The target is a response regulatory domain-containing protein.

Target sequence: MTATGLSGRSVFLVEDEVMIRMMVADMLEELGYRVAAEAGDINEAMRLAQSTEFDLAILDVNVNGKVISPVADVIMAKGCPFIFATGYGSSGLPEQYRDRPALQKPFQLDALSRTIEAALRGG

Starting minibinder sequence: QRPERARQIAIYLADYIQRLKKNGGTSRGIRRFRRYFRKFLRRFGGDPEAFRRMLELFREFAQ

Modelled complex:
Amino acid sequence: MTATGLSGRSVFLVEDEVMIRMMVADMLEELGYRVAAEAGDINEAMRLAQSTEFDLAILDVNVNGKVISPVADVIMAKGCPFIFATGYGSSGLPEQYRDRPALQKPFQLDALSRTIEAALRGG
Amino acid sequence: QRPERARQIAIYLADYIQRLKKNGGTSRGIRRFRRYFRKFLRRFGGDPEAFRRMLELFREFAQ
Repeated sequence: MTATGLSGRSVFLVEDEVMIRMMVADMLEELGYRVAAEAGDINEAMRLAQSTEFDLAILDVNVNGKVISPVADVIMAKGCPFIFATGYGSSGLPEQYRDRPALQKPFQLDALSRTIEAALRGG
Repeated sequence: QRPERARQIAIYLADYIQRLKKNGGTSRGIRRFRRYFRKFLRRFGGDPEAFRRMLELFREFAQ
């Protein structure tokens, strides 16, 4: 077990599939991060993005068929870094965020760790 | 689609199994695996194709 760097930073996680969300939250804990909030739909994600303090967000690009862009806009306005998670069959990143860090679902622990560290460093 | 979701979940679960094996199969890690597996069966237990795909992936990652 190698915990390096950014232990204790908090993460807001948006993912509509309950099992995937649970397993990704456990991966974050394994890496030493704290999950500040979780959301499984756009309305919940919008409310929590506005009302929760966090150091980073991990945003599924498509949540129950809806694009995550409005939530990403709120997080961008807060000046908080965020990364996207995309799956096969998704249309890719929202056009206005095409340069943002992204993880291809499903992903492994190492890829998650590297992507988070890069997003927090470059910010 | 339910089959694609089951496949994604199986791959996450297979990655967890590999990490658990590397860490010596701790009691805490085994209990977490049992939680994941029980939830998977509850969600997909009536779909034999999803179950077979999960077993195929576990065989690949268990090598």

All structures and effects on binding described here come from computation, and none has been measured.

The first mutant carries R32->L in the binder's second helix, where the arginine lies against target D26 and forms a salt bridge with it. If tested, this substitution should come out behind the parent, meaning the best design so far (here the starting sequence). The leucine only grazes D26. The likely cost is the salt bridge, which a hydrocarbon side chain cannot make.

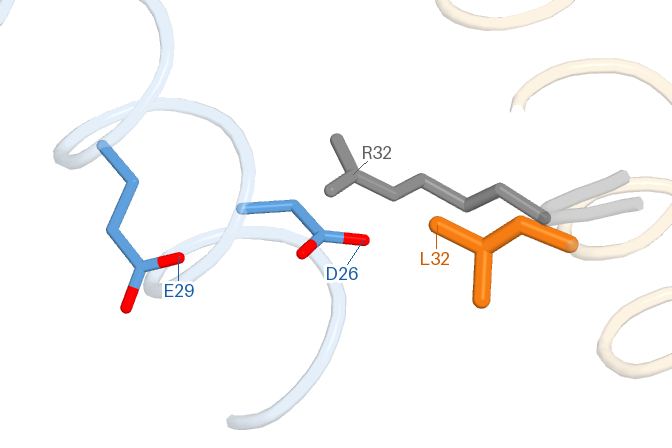
R32->L near target D26 and E29, with the old side chain in gray, the new one in orange and target residues in blue. Only one of the repeated predictions is pictured each time, with dashes for its possible hydrogen bonds; the discussion ignores those that don't recur across predictions.

I9->M changes a first-helix binder residue that touches target E17, M19, I20 and M23. Relative to the parent, this mutant is predicted to bind worse. The methionine keeps the other contacts but misses M23. Elsewhere, binder Y12 loses target V24 and M27, and binder K39 loses target M19. The longer side chain may take up room that the binder needs to settle against the target.

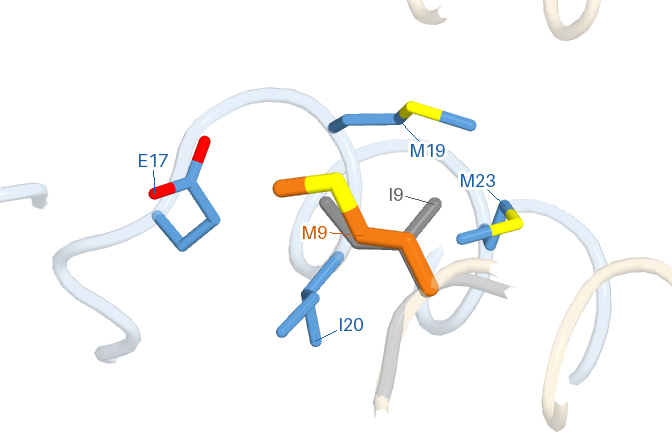
I9->M with target E17, M19, I20 and M23.

Binder Y36, in the second helix, rests against target M22 and M23 and hydrogen-bonds to target D26. For binding to the target, Y36->W is predicted to be detrimental. Tryptophan keeps both methionines and reaches target M19, but the hydrogen bond is gone. Other contacts rearrange: binder R19 gains a salt bridge to target D26, for example, while binder R43 loses its bridge to target E17. Tyrosine's ring size and hydroxyl position seem to suit this site better.

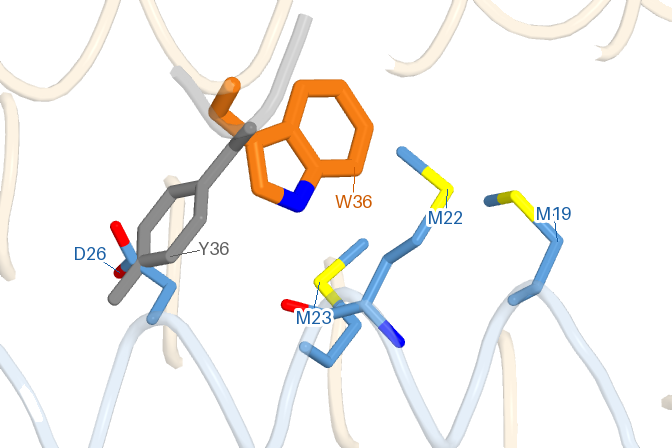
Y36->W with target M19, M22, M23 and D26, the old binder superimposed on the new pose.

Y36->S replaces the same tyrosine, the partner of target M22, M23 and D26, with a small polar residue. In a test, it should finish far behind the parent. The model cannot place this mutant on the target reliably. Serine has a hydroxyl too, but is presumably too short to carry it to D26 or to cover the methionines. Together, the two substitutions suggest that the site needs both the ring and the hydroxyl at its tip.

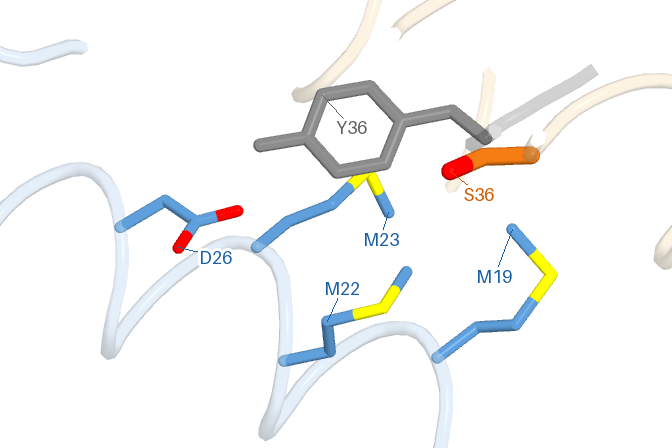
Y36->S with target M19, M22, M23 and D26, the mutant superimposed on the parent's pose.

D15->E lengthens an acidic residue in the binder's first helix that touches target Q108. The mutant is expected to bind about as well as the parent, which is retained. Glutamate has the same charge and still meets Q108, so the extra methylene appears to matter little.

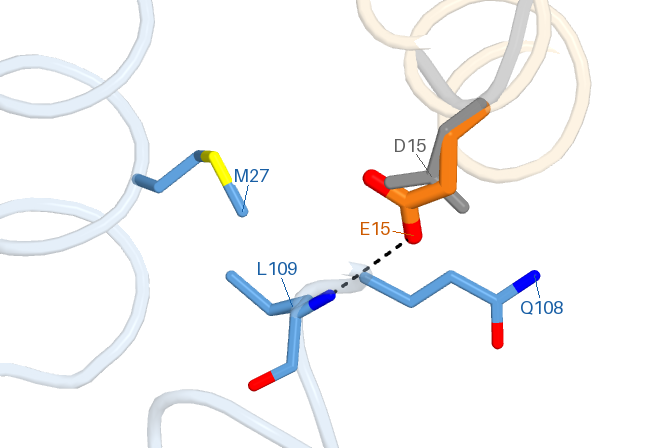
D15->E with target M27, Q108 and L109.

Binder R35, in the second helix, has no consistent contact with the target. R35->F is predicted to be neutral for binding and is not carried forward. The phenylalanine does reach target M22, a chemically reasonable partner, but the added contact brings no evident gain.

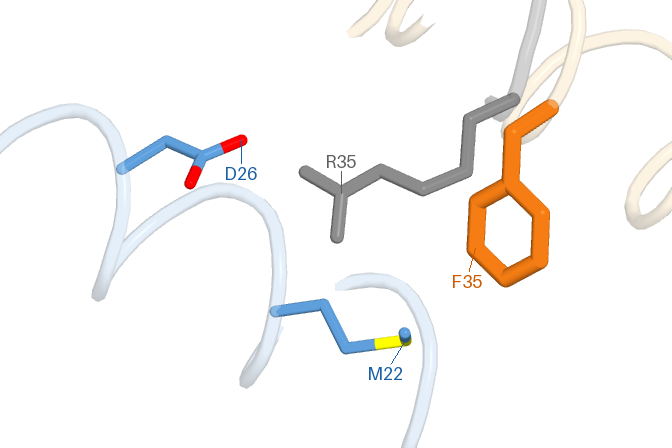
R35->F with target M22 and D26.

K39->V puts a short, branched side chain in place of a lysine in the binder's second helix that lies against target M19 and M22. If tested, it should come out ahead of the parent, and it is carried forward. Valine touches the same two methionines. It probably suits them better because it offers a compact nonpolar surface without bringing a charge or a long, flexible chain to a hydrophobic patch.

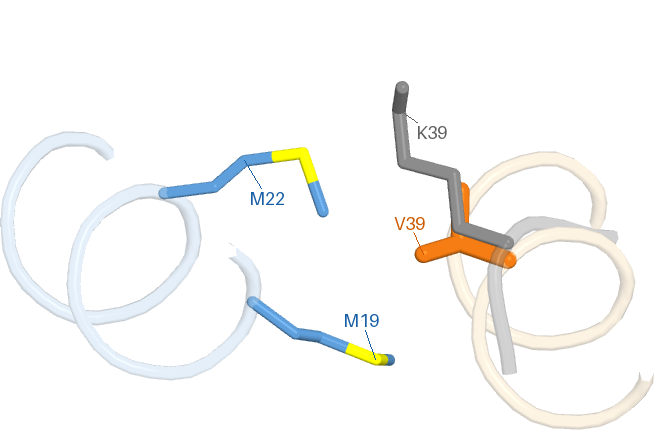
K39->V with target M19 and M22.

I11->T changes a residue in the binder's first helix that contacts target P106. Compared with the parent, which now has V39, the mutant is predicted to bind about the same and is not kept. Threonine still touches the proline, suggesting that a smaller, partly polar branched side chain is enough here.

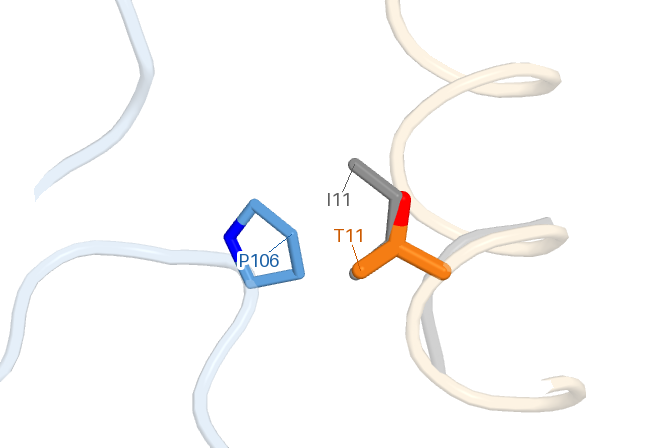
I11->T with target P106.

Binder Y12, in the first helix, spans target I20, M23, V24, M27, P106 and F107. The predicted effect of Y12->E on binding is severely detrimental. No dependable arrangement of the complex emerges. The substitution removes a large ring from a broad hydrophobic surface and offers a carboxylate instead, which would probably be costly to bury there.

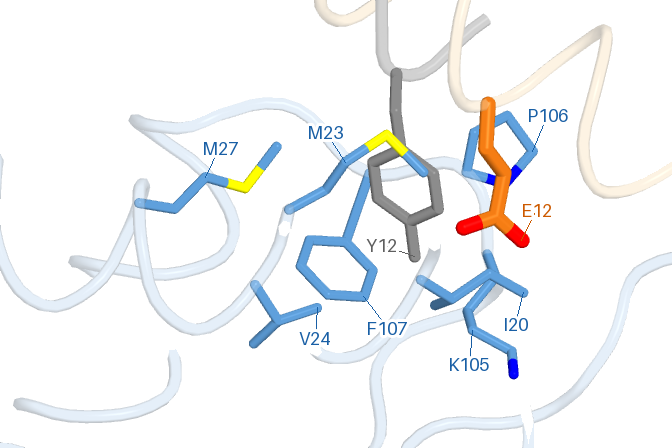
Y12->E with target I20, M23, V24, M27, K105, P106 and F107.

I9->A shortens the binder's I9, which in the current parent touches target M19 and I20. Put to the test, it should come out ahead, so it joins V39 in the parent. Alanine touches only M19, but new contacts appear elsewhere: binder R5 forms a salt bridge with target D60, binder Y16 meets target M23, and binder F44 meets target E17. Binder D15, R32 and R35 lose packing against target Q108, D26 and M22, respectively. Given the result with methionine, a plausible reading is that less bulk at position 9 lets the helices sit more favorably on the target.

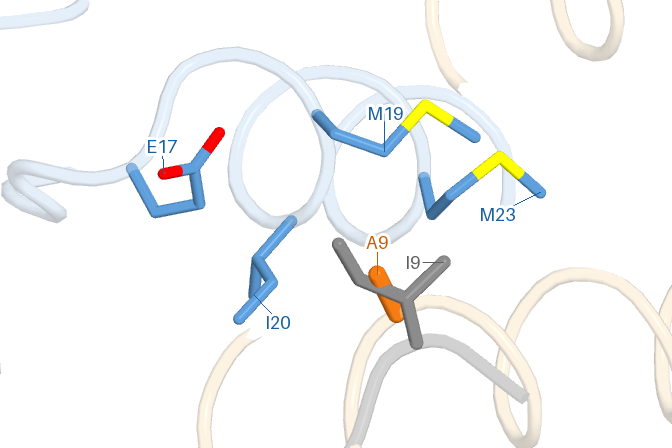
I9->A with target E17, M19, I20 and M23.

T26->S falls in a binder loop, at a residue with no regular target contact. Relative to the parent, its modelled binding is about the same, and it is set aside. Serine also stays clear of the target, as expected for a conservative change outside the interface. The salt bridge from binder R5 to target D60 disappears at no apparent cost.

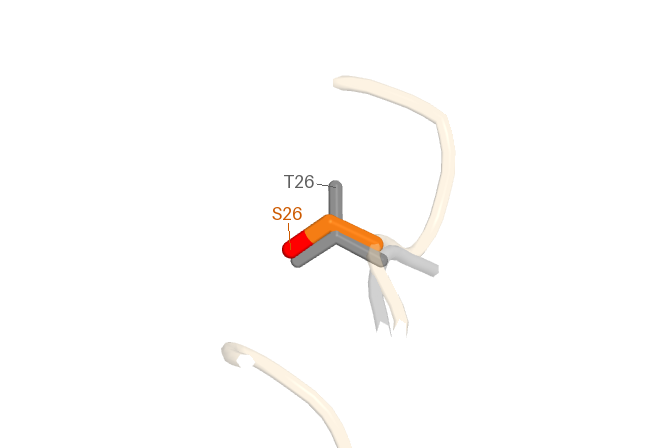
T26->S, with no target residue near enough to show.

Binder I17 sits in the first helix and likewise makes no lasting contact with the target. For binding, I17->V is computed to be neutral, leaving the parent unchanged. Valine makes no steady contact either. The bridge between binder R5 and target D60 drops out again, which suggests that it is dispensable.

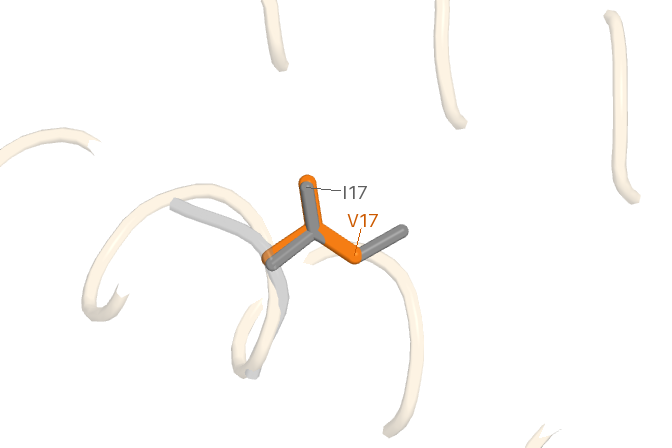
I17->V, with no target residue within drawing range.

R5->K swaps one basic residue for another early in the binder's first helix. In the parent, the arginine forms salt bridges with target E15, D16 and D60 and lies near the like charge of target K105. If tested, the mutant should finish level with the parent, so R5 stays. Lysine keeps those bridges, remains close to K105 and adds contact with target E17 and I20. This acidic cluster seems to accept either positive side chain.

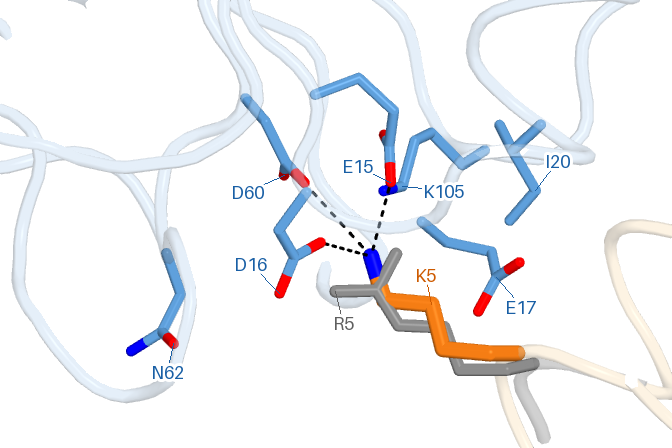
R5->K with target E15, D16, E17, I20, D60, N62 and K105.

E4->L changes the neighboring binder residue, which rests against target Y88. The mutant is predicted to bind much as the parent does and is not adopted. Leucine only brushes Y88, so the more hydrophobic side chain makes little use of the ring, and the glutamate's contact appears to contribute little.

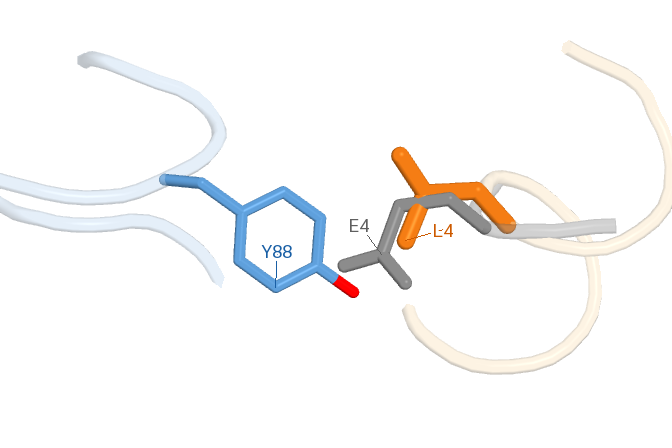
E4->L with target Y88.

I11->V trims a methyl group from the binder isoleucine that touches target P106. It is expected to be neutral for binding, and the parent keeps I11. Valine preserves the proline contact, as threonine does, so the exact size and polarity of a branched residue seem unimportant here.

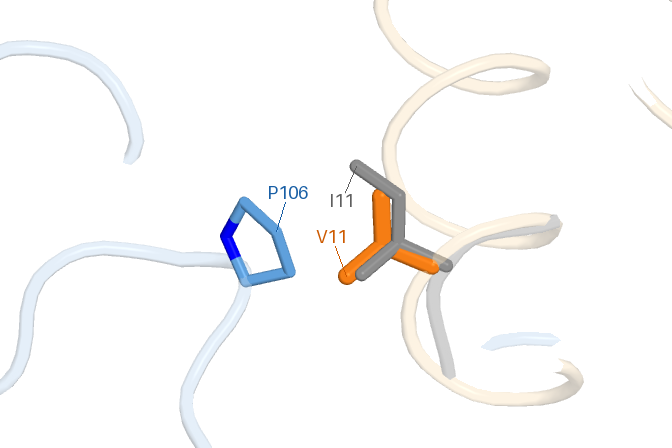
I11->V with target P106.

Binder F44, in the second helix, lies against target E17 and M19 in the parent. If F44->E is tested, it should fall far behind. The glutamate has no stable contact with the target. Binder Q8 also loses target I20, and binder L13 and Y16 lose target M19 and M23, respectively, although binder R32 and R35 regain their packing against target D26 and M22. The likely causes are the loss of the ring's nonpolar surface and the arrival of a negative charge near target E17.

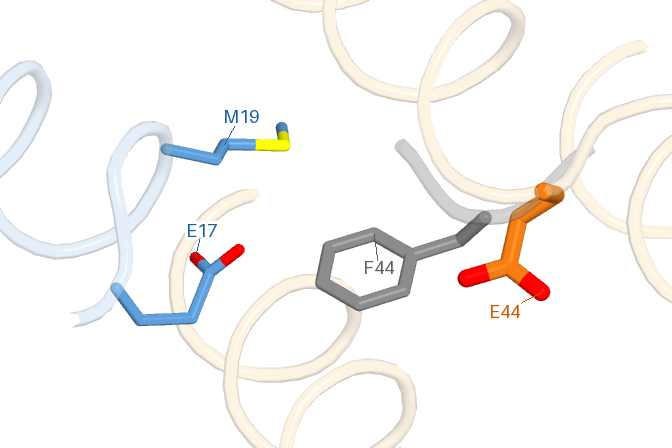
F44->E with target E17 and M19.

L13->V shortens a residue in the binder's first helix that touches target M19 and M23. Relative to the parent, this mutant is predicted to bind better, and it is kept. Valine touches only M23. Binder D15, R32 and R35 recover their packing against target Q108, D26 and M22, while binder A9 loses target M19 and binder Y16 loses target M23. As at position 9, reduced bulk may ease the fit over the methionines, though the contacts alone do not settle the reason.

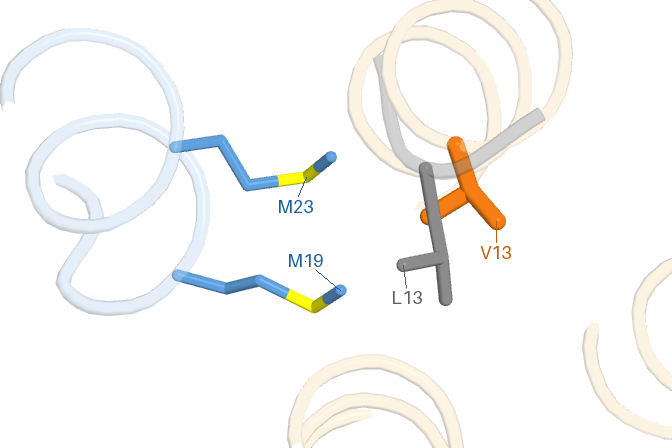
L13->V with target M19 and M23.

The best design overall combines K39->V, I9->A and L13->V. It is predicted to bind far better than the starting minibinder, and its interface is modelled with confidence.

Final sequence: QRPERARQAAIYVADYIQRLKKNGGTSRGIRRFRRYFRVFLRRFGGDPEAFRRMLELFREFAQ

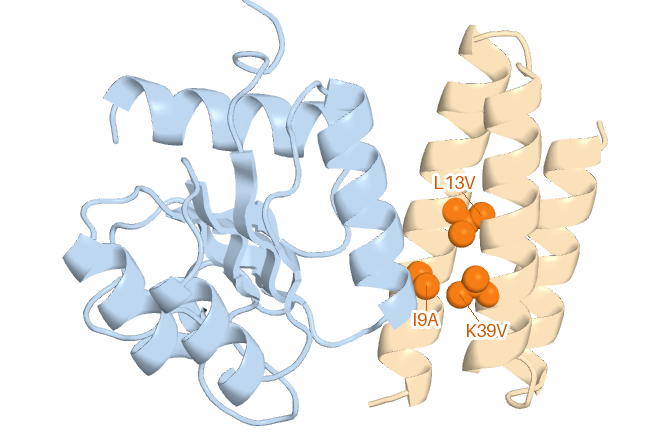
The final complex, with the target in pale blue, the binder in pale orange and side chains that differ from the start as orange spheres.

The predictions favor a binder that covers the target's methionine-rich helical face with well-placed aromatic rings and compact nonpolar side chains. Binder Y12 spans the hydrophobic surface from target I20 and M23 to P106 and F107. Binder Y36 covers target M22 and M23 while hydrogen-bonding to D26, and binder F44 lies against target E17. Around these rings, small residues are preferred at binder positions 9, 13 and 39: alanine at the first and valine at the other two.

At the edges, the modelled interface pairs positive binder residues with target acids. Binder R32 bridges to target D26, and either arginine or lysine at binder position 5 serves target E15 and D16. Binder R19 and R43 bridge to target E30 and E17, and binder F40 touches target M19, but these positions are never varied. Binder positions 4, 11, 15, 17, 26 and 35 tolerate the substitutions tried.

The predictions argue against glutamate at binder positions 12 and 44, either serine or tryptophan at 36, methionine at 9 and leucine at 32. Extra contact alone is a poor guide for this target, since the favored side chains touch no more target residues than those they replace.